A review of minibinder substitutions against MraZ

The target was the transcriptional regulator MraZ from Anaeromyxobacter sp.

Target sequence: MFFGTFNHAIDAKGRTSLPAKFREALAAAGEPRIVLMQYPHWRAVQALPQSVWNELVKKVMEASPLDARWQRNVLKFVSSAHEVDLDVHGRVLVPPPLREWAGLQKDVVWVGMGRTIHLYDRAAYDEQMSAEIPADQVVDFFRTA

Starting binder sequence: MSVREQNRIFMKLLAAMEERLEELENSGDTAGAEAIEEAMLALINMYDAKMFEIAAQVDVEEYARMLDEPDGQ

In silico complex, binder last:
Amino acid sequence: MFFGTFNHAIDAKGRTSLPAKFREALAAAGEPRIVLMQYPHWRAVQALPQSVWNELVKKVMEASPLDARWQRNVLKFVSSAHEVDLDVHGRVLVPPPLREWAGLQKDVVWVGMGRTIHLYDRAAYDEQMSAEIPADQVVDFFRTA
Amino acid sequence: MSVREQNRIFMKLLAAMEERLEELENSGDTAGAEAIEEAMLALINMYDAKMFEIAAQVDVEEYARMLDEPDGQ
């Protein structure tokens, strides 16, 4: 289970530290490696334990219609995935295509999302979080549960 | 409500709970802090189940529209 918000930096080569709290959670679950892939609703990278990524892919493939165009797009999404190791300093290398997708500059934010983790550009994260939420949208959020 | 809007609402609710948790811890209200932590875990569990169902359907459709601009691929 991942939660918390952590401000980090990413260097010019694409290396950034995975928060210690998240590394501890991965180790405790016996999942020392993560999968990085596009998050398709925002300019973000999502990071998943291998078991969670396998479950996500299974659900996506099960939901897909038998339309060839749809299936090719699903495969583009799935093929964006990169399995990465942490280096000796607890850093991950974010591949260039994922850095470009998320618009990662220098300041980044790691966000725990329960079973997954998101990585945002800091400016994009701050802009996203600055708007207030209308009360009726909060009510609707709980109604759709 | 879109997956993007739900994601934003979840993050803002969790952030507000984290702020309240800090306030209660700083004031020494351990019972209040424990109650907030339990509520945060319940929100995360509810959101996780919801997002996996929605992500399997909505992410793929929105992704296809956003990325596959040339229809003749």

All structures and binding outcomes here are predictions from modeled interfaces, and none was measured.

1. Q73N shortened the binder's last residue, which had no assignable contacts because the starting design, the first template, lacked a reliable pose. The Q73N variant was predicted to bind the target about as well, and it was not kept. The asparagine found no lasting partner on the target.

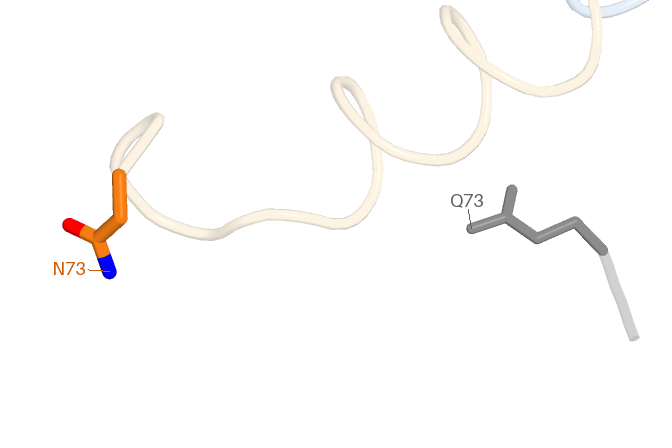
Q73N, with the old binder laid onto the new pose, the old side chain gray and the new one orange; target residues, blue in close-ups, are too distant to be drawn here. Throughout, dashed lines are the polar contacts of just the one model drawn; some don't hold up in repeat predictions, and the text doesn't count them.

2. I44F put an aromatic ring in the binder's second helix, where the isoleucine had no defined contacts. The modeled complex suggested that I44F left binding much as in the template, which was retained. The binder still could not be placed with confidence.

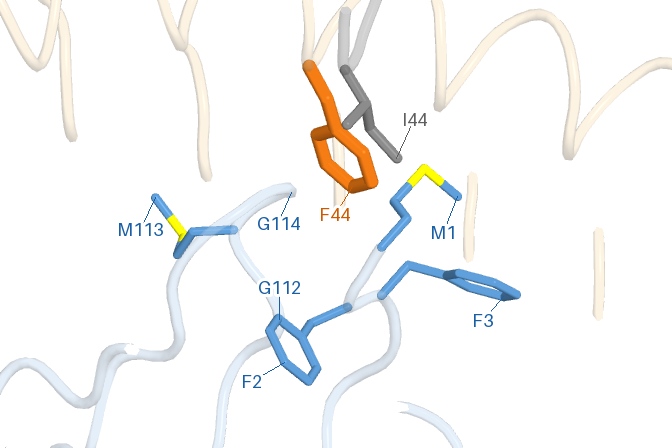
I44F with target M1, F2, F3 and G112 to G114.

3. M1Y and L14G changed the binder's first residue and a leucine in its first helix, neither with established contacts. Their predicted effect on binding was neutral, and they were not adopted. The pose remained uncertain, so little could be learned about either position.

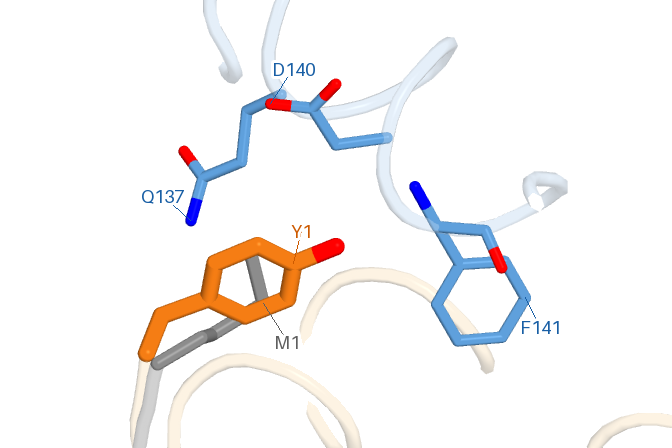
M1Y with target Q137, D140 and F141.

4. N7H replaced a first-helix asparagine that likewise had no known partner. The N7H variant was predicted to bind far better and became the template. The binder now took a defined pose, with H7 lying against target W42 and Y120 and hydrogen bonding to the latter. Histidine offers a flat ring as well as polar nitrogens, which probably suited this aromatic patch better than a small amide did.

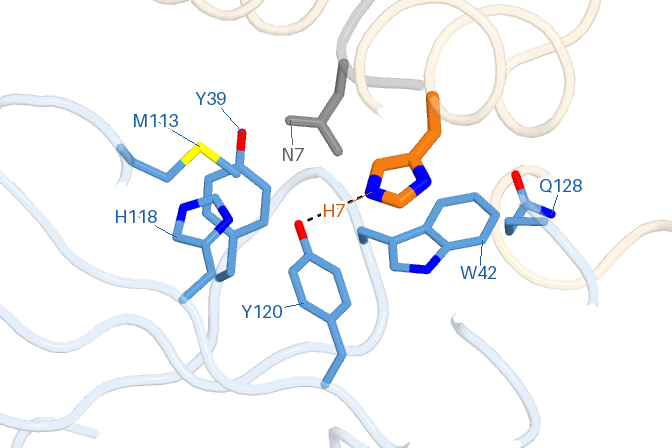
N7H with target Y39, W42, M113, H118, Y120 and Q128.

5. L14K introduced a charge where the first-helix leucine had rested on target M113. The model suggested that it greatly loosened binding relative to the template, and it was dropped. The lysine still met M113 and hydrogen bonded to the backbone of target G112, but the binder shifted, separating its M11 from target Y125 and its L21 from target F3. One hydrogen bond probably could not repay the cost of taking a charge out of water and into a nonpolar site.

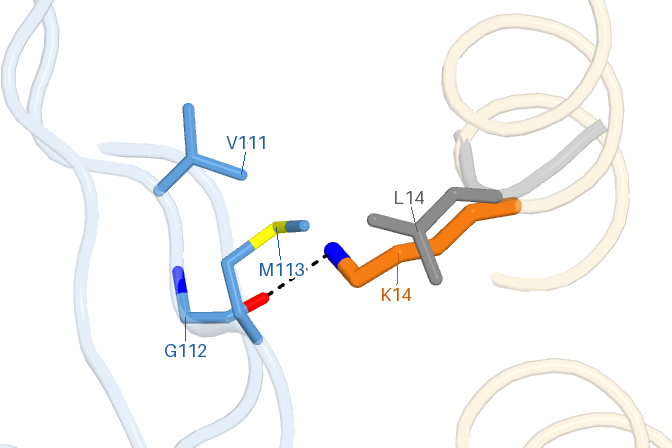
L14K with target V111, G112 and M113.

6. Y47R replaced a second-helix tyrosine that lay against target F141. The predicted effect on binding was negative, so the tyrosine stayed. The arginine gave up that packing for a hydrogen bond to the backbone of target H41, while binder H7 switched its hydrogen bond from target Y120 to W42. The contact between aromatic side chains seems to have been worth more than the new polar one.

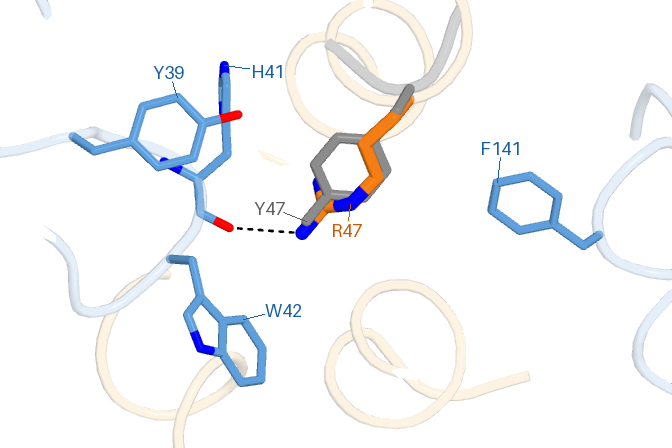
Y47R with target Y39, H41, W42 and F141.

7. R4V was combined with Y47R, at binder positions that had touched target W42 and F141 respectively. This variant was predicted to bind far worse and was set aside. The valine still reached W42 and the new arginine hydrogen bonded to target Y39, but binder A56 left target W70, and the backbone of binder R8 lost its bond to target Q128. The drop exceeded that for Y47R alone, suggesting that R4V added a cost, perhaps because valine is short and poorly suited to helices.

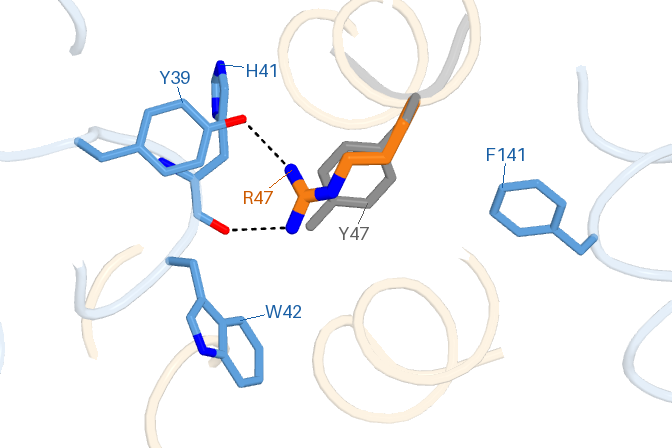
Y47R, in the variant also carrying R4V, with target Y39, H41, W42 and F141.

8. R8L and Y47Q came together. Binder R8 had lain along target Q128 and A131, its backbone hydrogen bonded to Q128, and binder Y47 had met target F141. Modeling suggested that the pair sharply weakened binding, and the template stood. The leucine touched target Q128 and I133 and the glutamine stayed on F141, but the pose moved, pulling binder H7, L14 and L21 off target Y120, M113 and F3. Those losses may explain the result, though neither substitution could be singled out.

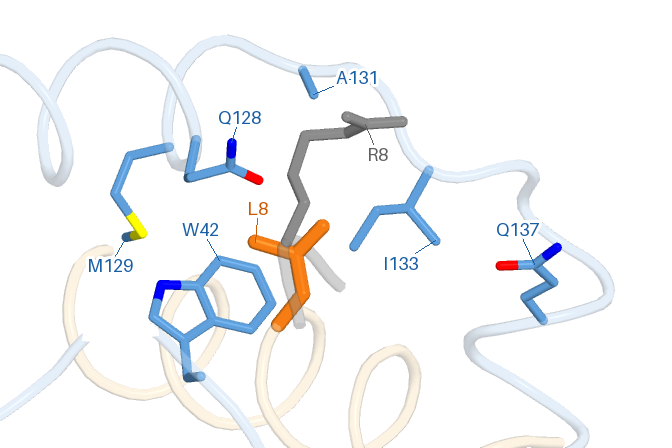
R8L with target W42, Q128, M129, A131, I133 and Q137.

9. R8L, at the position beside target Q128 and A131, was next paired with K50Y, which replaced a second-helix lysine hydrogen bonded to the backbone of target F141. The computed effect on binding was strongly negative, and neither was kept. The leucine met target W42 and Q128, while the tyrosine settled on target T144 and A145 without the lysine's bond. The binder shifted and again lost packing on target Y120, M113 and F3. This resemblance to step 8 cast suspicion on R8L without isolating it.

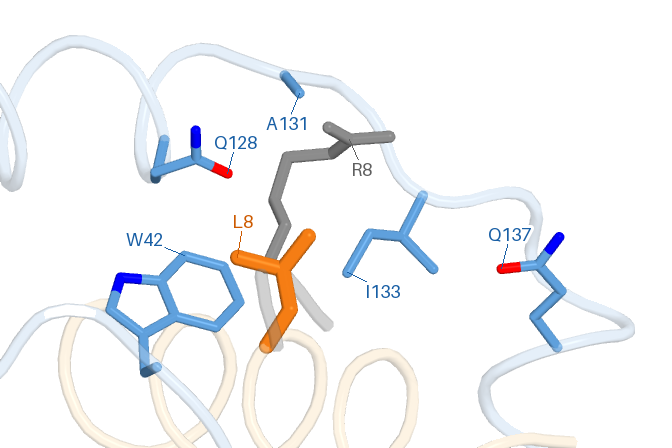
R8L, in the variant also carrying K50Y, with target W42, Q128, A131, I133 and Q137.

10. V3M and K12L altered the first helix. Binder V3 had only grazed target H41 and W42, whereas binder K12 had hydrogen bonded to the backbone of target M129 and A131 and lain against M129 and I133. The variant was predicted to bind far worse and was discarded. No reliable pose remained. Leucine cannot replace an amine that donates hydrogen bonds to backbone carbonyls, so K12L was the likelier cause, although V3M may have contributed.

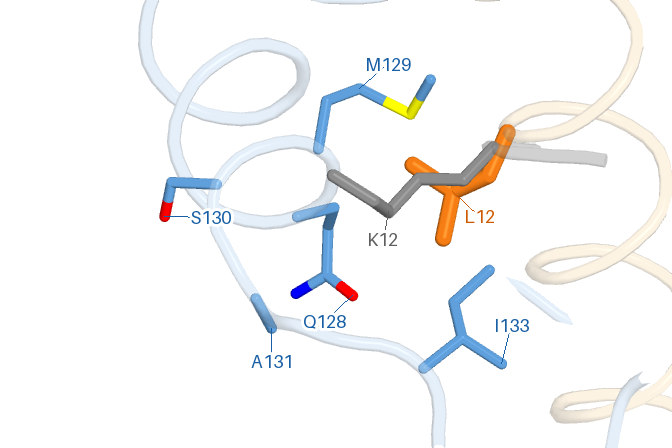
K12L with target Q128 to A131 and I133.

11. D48L replaced a second-helix aspartate that hydrogen bonded to target Y39. The modeled complex suggested much looser binding than the template's, so the aspartate stayed. The leucine merely brushed target Y39 and H41, and binder M11 and L41 lost their contacts with target Y125 and G114. The tyrosine hydroxyl apparently needed a polar partner at this position.

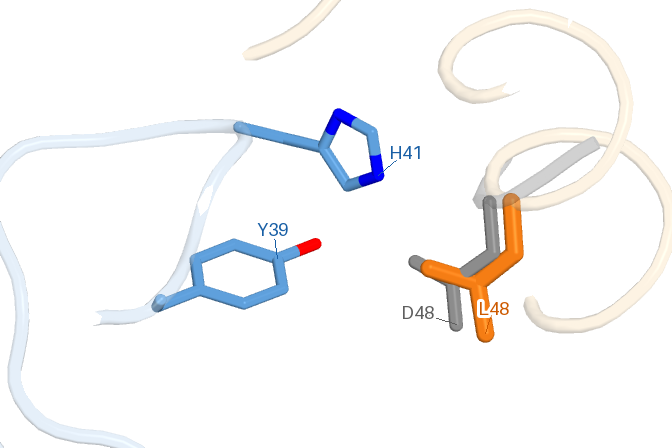
D48L with target Y39 and H41.

12. Q6Y and A15M enlarged two first-helix residues that had been in marginal contact with target F141 and M129 respectively. Their predicted effect on binding was negative, and the template was unchanged. Both larger side chains packed against those partners, but binder M1 lost target F141 and binder M11 lost target M113 while gaining M129. The added bulk may have displaced useful packing, with each substitution's share unknown.

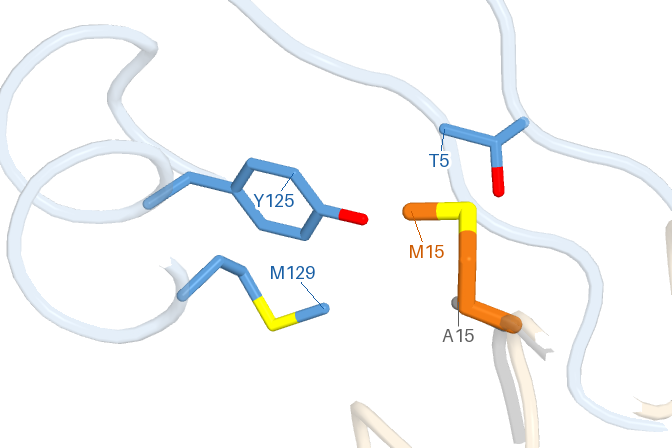
A15M with target T5, Y125 and M129.

13. E53D shortened a second-helix glutamate that only just reached target A145. The E53D variant was predicted to bind about as well and was not carried forward. The aspartate made no persistent contact, and binder R8 now bonded to target Q128 through its side chain instead of its backbone. Position 53 appeared too peripheral for this small change to matter.

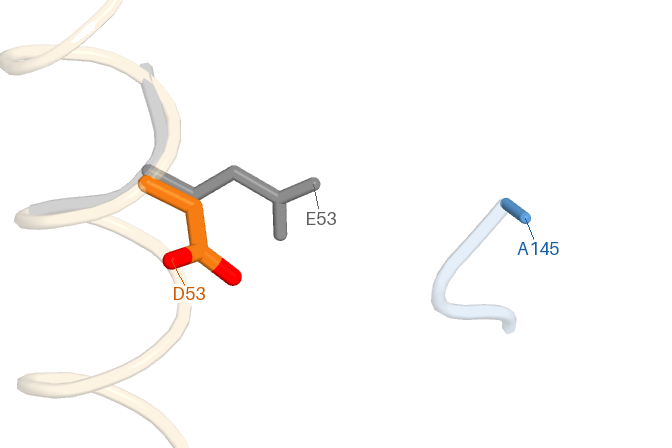
E53D with target A145.

14. R8K kept the positive charge of the arginine that touched target Q128 and A131. The model suggested no real change in binding, and the template kept its arginine. The lysine retained only the packing on Q128, a residue that binder H7 and M11 now also touched. A long, basic side chain seemed sufficient here, even without the backbone hydrogen bond.

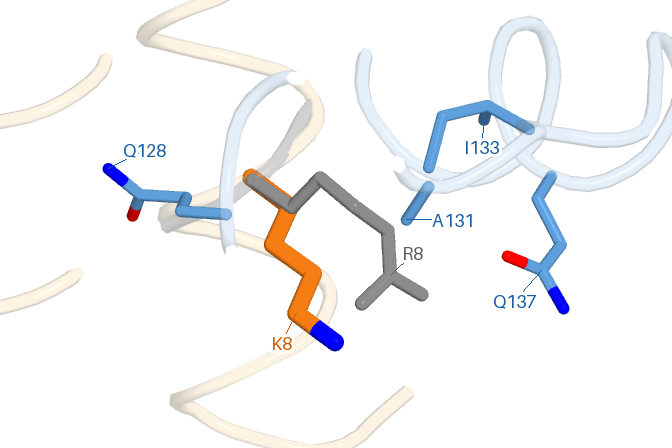
R8K with target Q128, A131, I133 and Q137.

15. V3L and Y47T changed the valine that skimmed target H41 and W42 and the tyrosine that rested on target F141. The predicted effect on binding was strongly negative, and both were dropped. The binder no longer docked in a dependable way. Threonine is small and a weak helix former, so it may have been a poor substitute for the ring, but a cost from V3L could not be excluded.

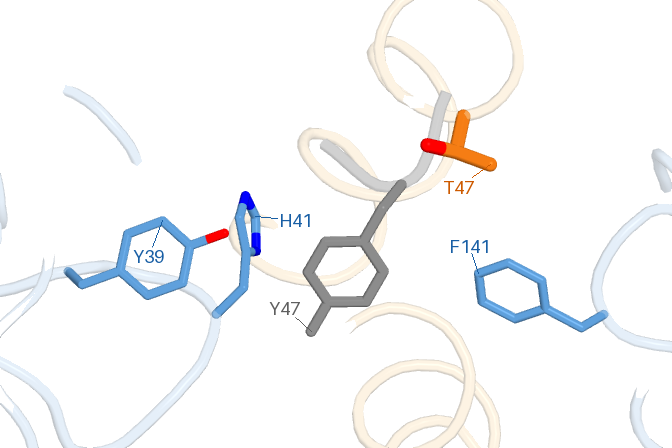
Y47T, with the variant laid onto the template's pose, beside target Y39, H41 and F141.

16. D48E and F52L lay a turn apart in the second helix. The aspartate had hydrogen bonded to target Y39, and the phenylalanine had covered target P40, H41 and W70. The variant was predicted to bind better and became the template. The glutamate kept the bond to Y39 and added packing against it, while the leucine held on to H41 and W70. Binder K50 gained packing on target F141, and binder R4 and R8 formed new bonds to target Q128, although R8 lost its backbone bond and binder H7 left target Y120. A carboxylate with longer reach was a plausible reason, consistent with step 11, but the gain could be assigned only to the pair.

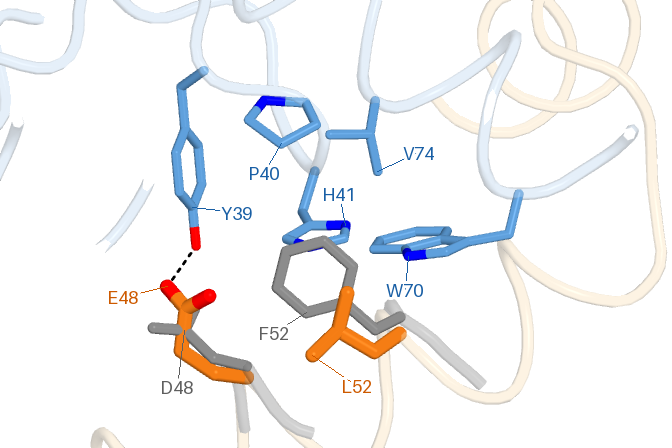
D48E and F52L with target Y39, P40, H41, W70 and V74.

17. A55S added a hydroxyl to a second-helix alanine whose backbone hydrogen bonded to target N73. The modeled complex suggested binding similar to the new template's, and the substitution was not kept. The bond persisted, as might be expected of one made by the main chain. Binder E18 lost its bond to the backbone of target T5 at no evident cost.

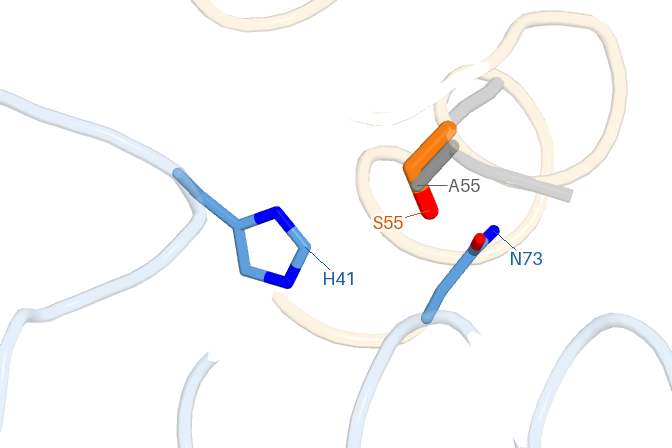
A55S with target H41 and N73.

18. M46D placed an acid where a second-helix methionine had leaned on target F141 and F142. The predicted effect on binding was neutral, and the methionine stayed. The aspartate had no stable partner, and binder Y47 and K50 also stopped packing against F141. The contacts did not explain why these losses were tolerated.

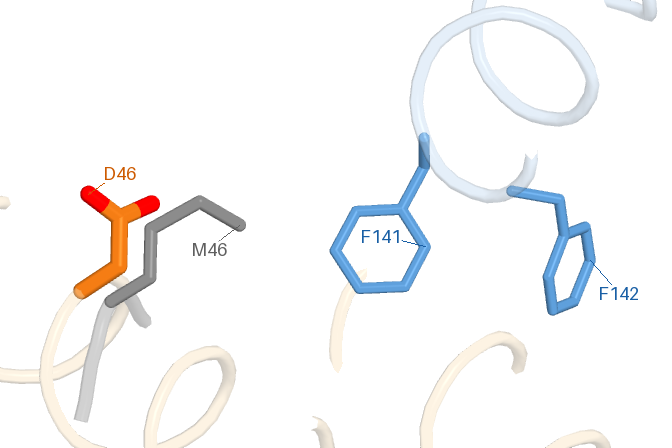
M46D with target F141 and F142.

The best design was the template from step 16, carrying N7H, D48E and F52L. It had a confidently modeled interface and was predicted to bind far better than the starting design.

Final binder sequence: MSVREQHRIFMKLLAAMEERLEELENSGDTAGAEAIEEAMLALINMYEAKMLEIAAQVDVEEYARMLDEPDGQ

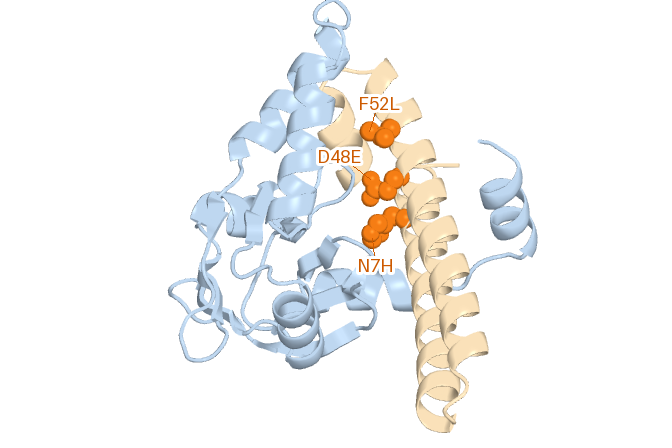
The final complex, with the target pale blue, the binder pale orange and the side chains from N7H, D48E and F52L as orange spheres.

Against MraZ, the predictions most clearly favored histidine at binder position 7, beside target W42. Its hydrogen bond ended up on target Q128 instead of Y120, so the ring contact may matter more than the particular polar partner. They also favored a carboxylate at position 48 facing target Y39, best as glutamate together with leucine at 52, a nonpolar side chain at 14 against target M113, and tyrosine at 47 against target F141. Less certainly, since the losses came from paired substitutions, they favored long, basic side chains at 4, 8 and 12 along target Q128 to I133, and lysine at 50 for the backbone of target F141.

Nonpolar packing filled much of the remaining modeled interface: binder F10, M11 and I44 on target M113, binder L21, M40 and L41 on target F3, and binder L13 and L43 on target F141 and F142. None of these was varied in a design with a defined pose. The predictions tolerated R8K, M46D, E53D and A55S without gain. They disfavored a positive charge at binder position 14, leucine in place of the acid at 48, every variant lacking the ring at 47, and added bulk at 6 and 15 together, even when the replacement made a new contact of its own.